# Mutating a nanobody against a FeoA family protein

The starting design was a 124-residue nanobody aimed at a FeoA family protein from Wielerella bovis.

Target: MNAIQLDALPKGMIATITEIITNPHFGEHDDSVSQRLVALGFGQGQTVEVVARGILGTGPYAVRLGNQSQFFLRHAEARKIMCIPSQAA

Starting nanobody: EVQLVESGGGLVRAGGSLRLSCAASLRTLDINRLAFGWFRQDPGKEREFVAAIFWGDGLTSYPDSVKGRFTISKDNARNAVYLQMNNLKPEDTAVYYCAVEEGVFSVNGEADYWGQGTQVTVSS

Predicted starting complex, target first:
């Protein structure tokens, strides 16, 4: 039941986004990064799946939302997205 | 704001090579926060993602359809990105568009800024 950051979500596992959190990496730009992510569809309740990862494991992350939109995210952006993995039985 | 101008399209024989350029004119945006990419589109079809590069750290991504044949690169001095297309095939024929997004890169063709497109035609 615990939320994890998107960069920790196993490849192929579907999760539900719970919130966008701050990341000190972005400094004064953090709020605008959060607003951008929400505008693109990374809002609470949206489903998300990591479909591919970069070779070095630090990104980029290829992700797919429940509405089939796909994005490449860097590691710093992925760490801002909190999600709860699906536990469908 | 961002203005993008593509160039380098044309007619080429199958097996040949072509290099597309996308020159960016930036006003207030920090280029290191931008992702650049190329899409292509046949008439009546949706745009297809071809390549992306995150300017700040140089990370690149490609779909399997072009991996190994196409290379995206950047030129810091000219604020430009390039698409080197090798071993071209007739199915690569399309209008190629340069696109820019802040922070992330949308694979589904929902970028913030687009160029006018440049035609690439690959003949048998």
């Amino acid at each position: 039941m615990n939320a994890i950051q998107l960069d920790a979500l196993p490849k192929g596992m579907i999760a539900t986004i719970t919130e966008i959190i701050t990341n000190p990496h972005f400094g004064e730009h953090d709020d605008s990064v959060s607003q951008r992510l929400v505008a693109l569809g990374f809002g609470q309740g949206q489903t998300v799946e990591v479909v591919a990862r970069g070779i070095l494991g630090t990104g980029p992350y290829a992700v797919r939302l429940g509405n089939q939109s796909q994005f490449f995210l860097r590691h710093a952006e992925a760490r801002k997205i909190m999600c709860i993995p699906s536990q469908a039985a | 704001e961002v203005q993008l101008v593509e160039s380098g399209g044309g007619l080429v024989r199958a097996g040949g090579s072509l290099r597309l350029s996308c020159a960016a004119s930036l006003r207030t945006l920090d280029i290191n926060r931008l992702a650049f990419g190329w899409f292509r589109q046949d008439p009546g079809k949706e745009r297809e993602f071809v390549a992306a590069i995150f300017w700040g750290d140089g990370l690149t991504s490609y779909p399997d359809s072009v991996k190994g044949r196409f290379t995206i690169s950047k030129d810091n001095a000219r604020n430009a990105v390039y698409l080197q297309m090798n071993n071209l095939k007739p199915e690569d024929t399309a209008v190629y568009y340069c696109a820019v997004e802040e922070g992330v890169f949308s694979v589904n063709g929902e970028a913030d800024y687009w160029g006018q497109g440049t035609q690439v035609t690959v003949s048998s």

Numbering runs sequentially along each chain, with no antibody scheme. All structures and outcomes here were computed, and none was measured.

The nanobody's CDR3 lay along a target strand, with F105 and V107 making backbone hydrogen bonds to the target's F72 and Q70. CDR2 and the framework residue F49 also gathered around F72. On a neighbouring target helix, R36 formed a salt bridge with the binder's D112, while CDR1 reached the target's H29.

## 1. L59M and F105Y

L59 in CDR2 rested on the target's P60, and F105 in CDR3 both packed against and backbone-bonded to target F72. Where these mutations were made, predicted affinity slipped. No reliable pose emerged, so I couldn't tell whether the flexible methionine or the added hydroxyl was responsible.

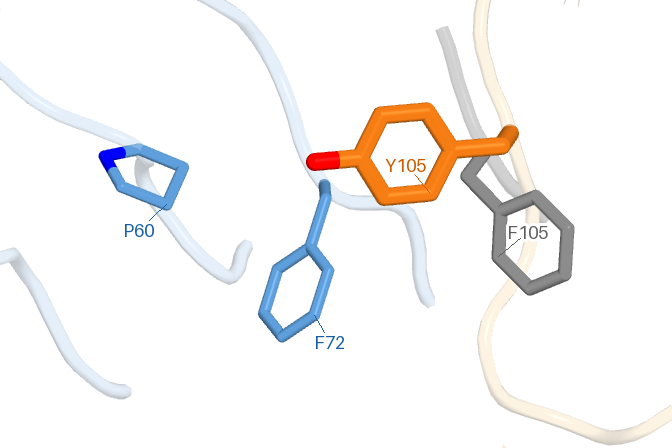
F105Y near target P60 and F72, with the old side chain in gray, the new one in orange and target residues in blue. The close-ups each come from a single predicted structure, whose polar contacts are dashed; a bond that most other predictions lack is treated as absent in the text.

## 2. R33N and S106D

R33 in CDR1 leaned on the target's H29, and S106 in CDR3 on its F71. Should the binder carry this pair, its affinity was expected to fall. The binding mode was uncertain. Aspartate may suit an aromatic neighbour poorly, but shortening residue 33 could matter too.

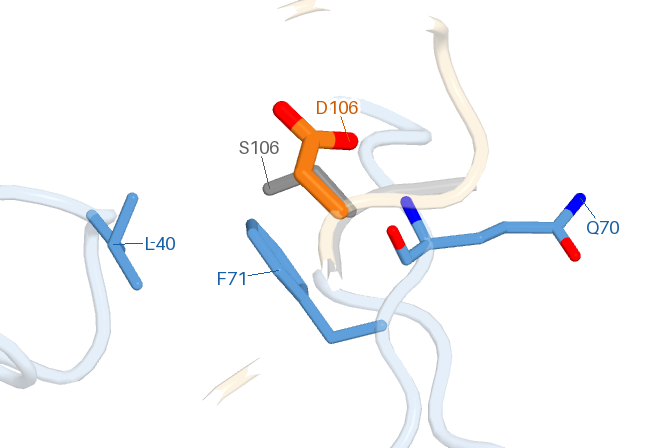
S106D with target L40, Q70 and F71.

## 3. V107S and N108D

In CDR3, V107 covered the target's Q70, F71 and F72, while N108 touched S69 and hydrogen-bonded to the Q70 backbone. The way I read the prediction, this was a loss for binding. The nanobody could not be placed with confidence. Serine offers less nonpolar surface and aspartate lacks asparagine's side-chain donor, so either might have hurt.

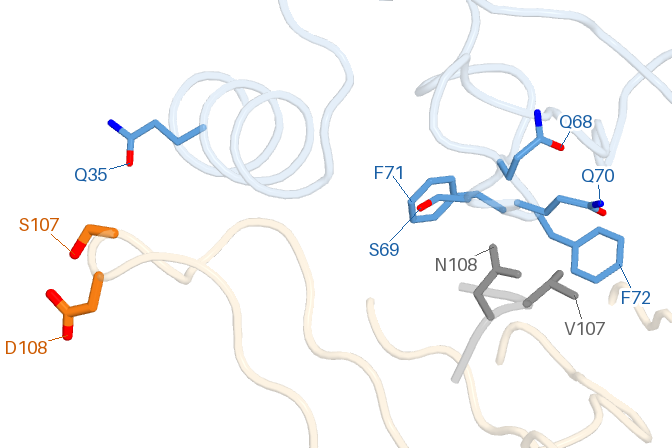
V107S and N108D laid onto the earlier design's pose, near target Q68, S69, Q70, F71 and F72.

## 4. F54I

F54 in CDR2 sat against the target's F72 and R74. With isoleucine there, modelled affinity dropped, and no dependable pose remained. Since this mutation came alone, I suspect the flat ring mattered: it can lie against an aromatic or an arginine in a way isoleucine cannot.

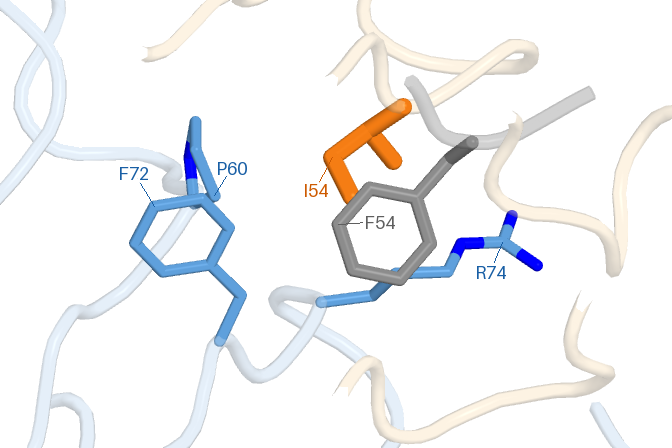
F54I beside target P60, F72 and R74.

## 5. L59F and V107H

Binder L59 touched the target's P60, and V107 lay across the target strand from Q70 to F72. Should both become rings, affinity was predicted to decline. The arrangement of the complex was left unresolved, so crowding at either site was only a guess.

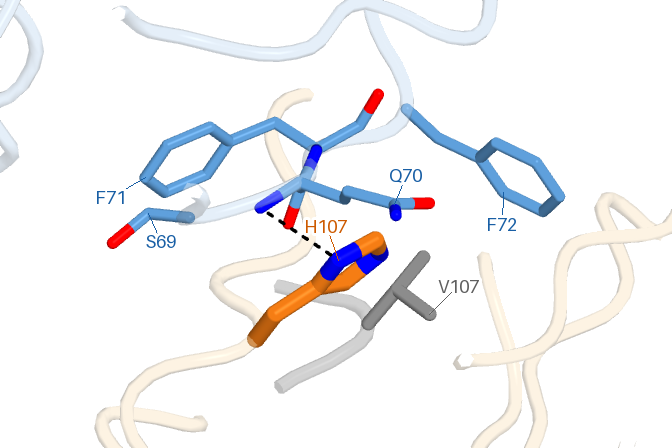
V107H alongside target S69, Q70, F71 and F72.

## 6. R33K and L59N

These mutations replaced the binder residues touching target H29 and P60, respectively. I took the computed result as a setback for binding. There was no trustworthy pose to inspect. Lysine kept the charge without the flat guanidinium, and asparagine made a greasy contact polar, but their effects were inseparable.

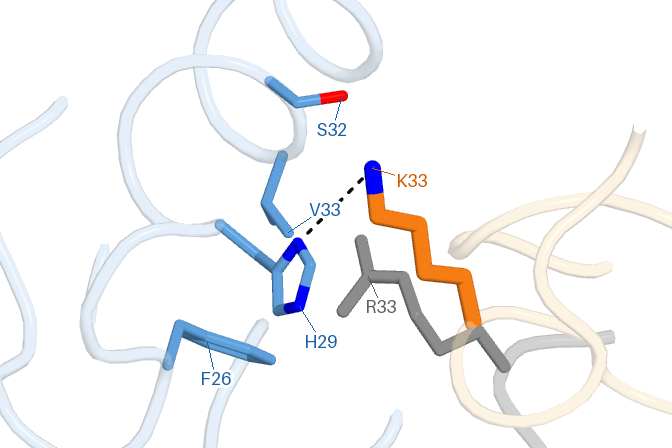
R33K near target F26, H29, S32 and V33.

## 7. G103Y and F105E

G103 in CDR3 only grazed the target's R74 and E77, whereas F105 lay against target F72. Where both were changed, predicted affinity went down, with no convincing placement of the binder. Tyrosine may have been too bulky, or glutamate a poor partner for F72.

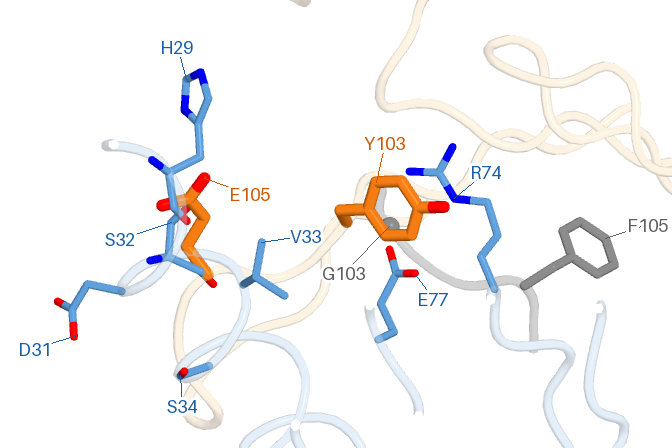
G103Y and F105E laid onto the earlier design's pose, near target H29, S32, V33, R74 and E77.

## 8. R33H and S106L

Binder R33 contacted the target's H29, and S106 its F71. Should the nanobody take on these mutations, its grip was expected to weaken. The pose was too uncertain to explain why. Every design altering R33 had fared worse, though always with a second mutation aboard.

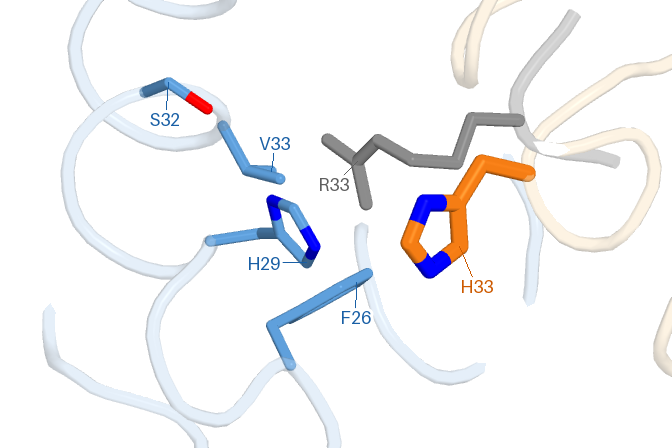
R33H with target F26, H29, S32 and V33.

## 9. G103N

The starting sequence was still the best design so far, with G103 hardly reaching the target's R74 and E77. As I saw it, asparagine here was a large predicted gain for binding. N103 packed against target V33 and E77 and hydrogen-bonded to E77, while binder R33 picked up a hydrogen bond to target S32. A modest polar side chain seemed to fill unused space and give the carboxylate a partner. G103N was carried forward.

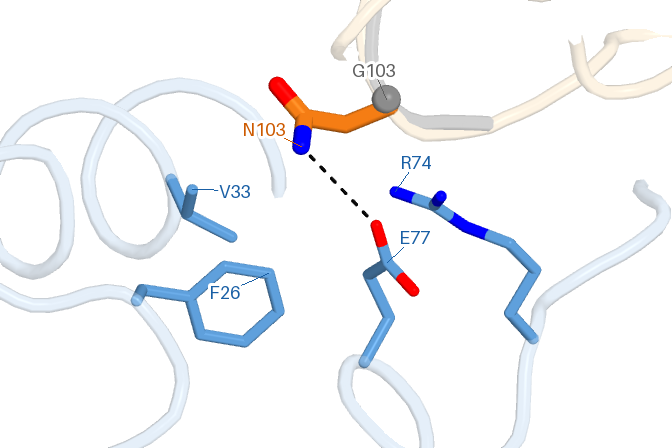
G103N among target F26, V33, R74 and E77.

## 10. T60M and S106R

T60 in CDR2 brushed the target's P60, and S106 packed against its F71. With both mutations added, modelled affinity climbed. M60 remained marginal, but R106 reached target L40 as well as F71, and binder N32 gained a backbone hydrogen bond to target R74. Arginine's long aliphatic stem may have outweighed the cost of sitting near the target's positive R36, although neither mutation was tested alone. Both were kept.

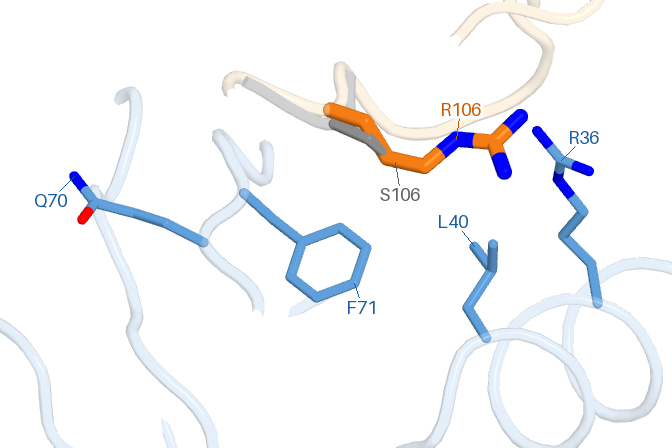
S106R near target R36, L40, Q70 and F71.

## 11. V107D and D112E

Binder V107 spanned target Q70, F71 and F72, and D112 in CDR3 paired with target R36. Should the binder carry these changes, its affinity was predicted to fall. E112 preserved the salt bridge. D107 kept the backbone bond and added a hydrogen bond to Q70 but let go of F71, and binder R106 came off target L40. The new polar contact probably did not repay the lost packing.

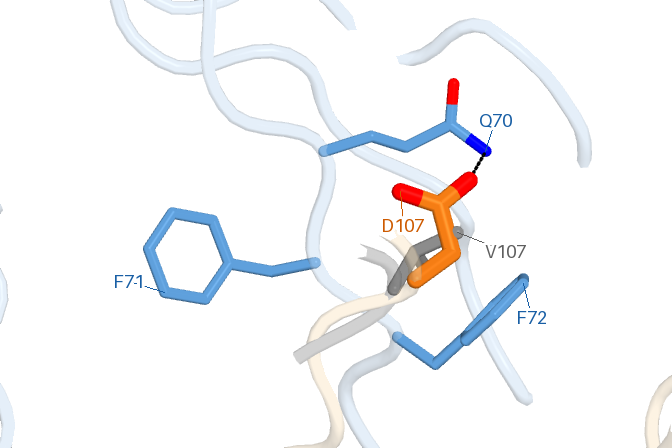
V107D against target Q70, F71 and F72.

## 12. E101D and V107L

In the best design so far, E101 in CDR3 formed a salt bridge with target R36, and V107 still covered target Q70 through F72. To my eye, the prediction made this pair a gain for binding. Both new residues kept the same partners, so the contacts did not explain it. Leucine may have fitted the aromatics more snugly, or the shorter acid may have held R36 more steadily. Both mutations went forward.

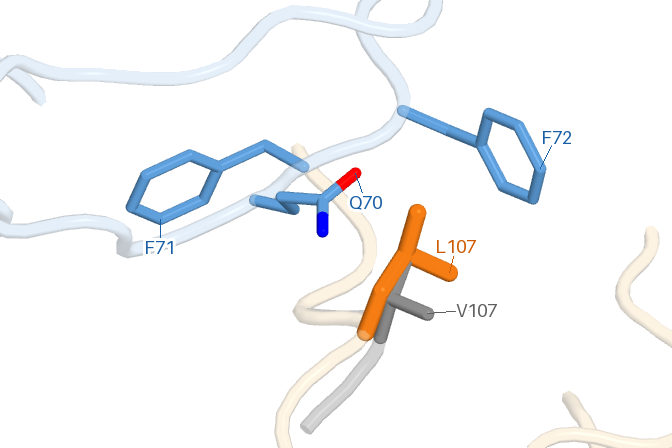
V107L against target Q70, F71 and F72.

## 13. F54D and S61R

In CDR2, F54 now packed against the target's F72, L73 and R74, and S61 touched F72. Where these were mutated, predicted affinity plunged. D54 made a salt bridge with R74 but abandoned F72 and L73, while R61 touched F72 and target P60 and hydrogen-bonded to the P60 backbone. The binder shifted, and its N103 lost packing on target E77. As with F54I, losing the ring was a plausible cause, though the bulky arginine could also have forced the move.

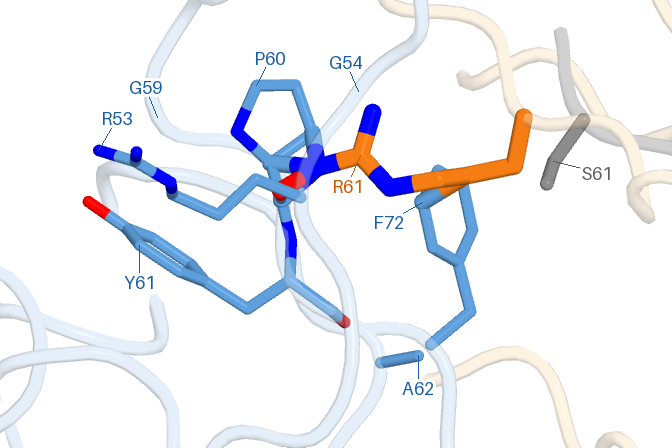
S61R near target G59, P60, Y61 and F72.

## 14. F105Y and R106L

Binder F105 held target F72, while R106 lay on L40 and F71, close to the like-charged R36. Should the binder carry this pair, its affinity was expected to fall steeply. No credible pose was found, even though leucine removed the charge conflict. Y105 and L106 had each appeared in an earlier unfavorable pair, so neither could be singled out.

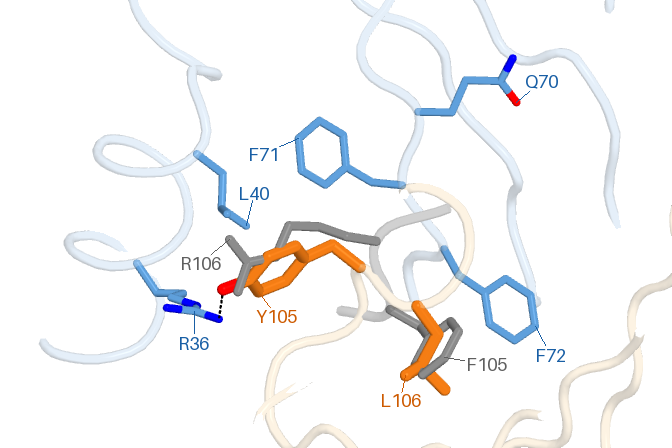
F105Y and R106L with target R36, L40, Q70, F71 and F72.

## 15. S61T and L107Q

Binder S61 touched target F72, and L107 covered Q70, F71 and F72. I read the modelled outcome as a loss for binding. T61 stayed on F72. Q107, like D107 before it, gained a hydrogen bond to Q70 and lost F71. Binder N108 also let go of target S69 and Q70, and binder R33 stopped packing on H29. This again suggested that position 107 prefers a nonpolar side chain.

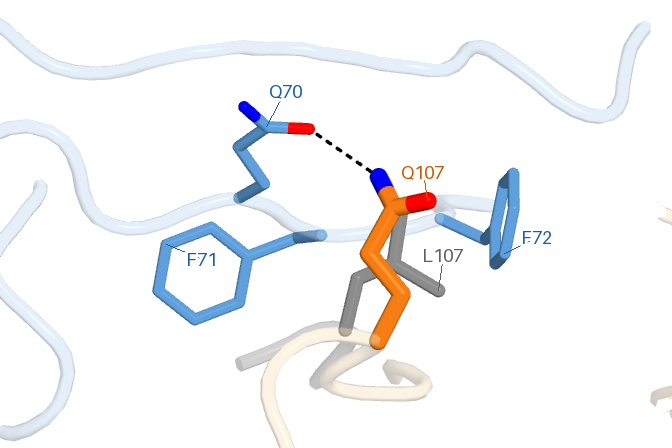
L107Q beside target Q70, F71 and F72.

## 16. V104T

V104 in CDR3 nestled among the target's L40, F71 and L73. Where threonine replaced it, computed affinity dropped sharply. T104 kept those neighbours, made backbone hydrogen bonds to target R36 and E77, and formed a further hydrogen bond to E77, but binder N103 lost its hold on E77. The hydroxyl likely took over N103's partner while making a hydrophobic pocket more polar.

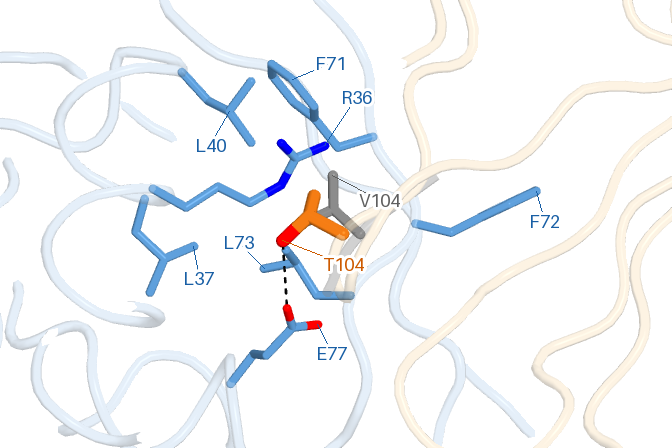
V104T among target R36, L37, L40, F71, L73 and E77.

## 17. D101V

Binder D101 formed a salt bridge with the target's R36. Should valine take its place, affinity was predicted to fall a long way. The complex no longer had a well-defined pose. Both glutamate and aspartate had paired with R36 from here, so the missing negative charge was the likeliest reason.

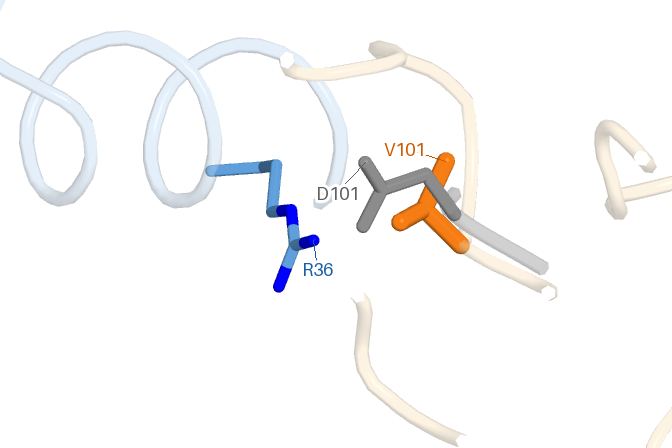
D101V beside target R36.

## The final design

The best overall was design 12, carrying T60M, E101D, G103N, S106R and V107L. It had a confidently modelled interface and was predicted to bind far better than the start.

Final sequence: EVQLVESGGGLVRAGGSLRLSCAASLRTLDINRLAFGWFRQDPGKEREFVAAIFWGDGLMSYPDSVKGRFTISKDNARNAVYLQMNNLKPEDTAVYYCAVDENVFRLNGEADYWGQGTQVTVSS

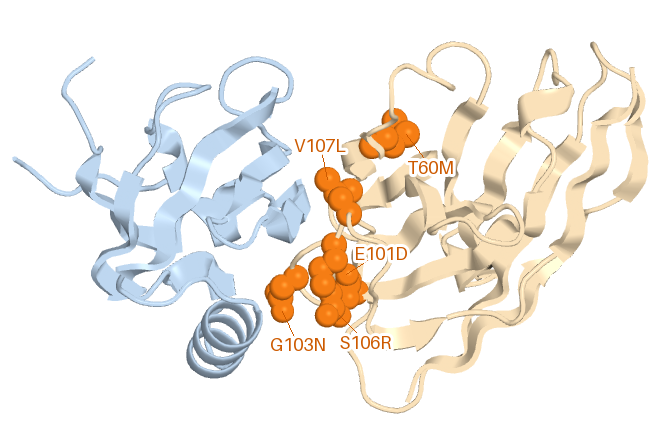
The final complex, with the target in pale blue, the binder in pale orange and side chains that differ from the start as orange spheres.

## What this target wants

The predictions favored a CDR3 that pairs its backbone with the target's Q70 and F72 and covers the hydrophobic patch of L40, F71, F72 and L73. On the binder, that meant valine at 104, phenylalanine at 54 and 105, and leucine or valine at 107. Around the patch, they favored acids at 101 and 112 facing target R36, and asparagine at 103 for target E77. Arginine at 106 was accommodated despite the nearby positive charge.

Single mutations gave the clearest evidence at binder positions 54, 101, 103 and 104. Support for the rest, including keeping R33, L59, S61 and N108, came only from paired changes.

The predictions argued against removing the acid at 101, losing the ring at 54, or putting polar side chains at 104 and 107. New hydrogen bonds and salt bridges went with weaker predicted binding whenever they came at the expense of existing packing.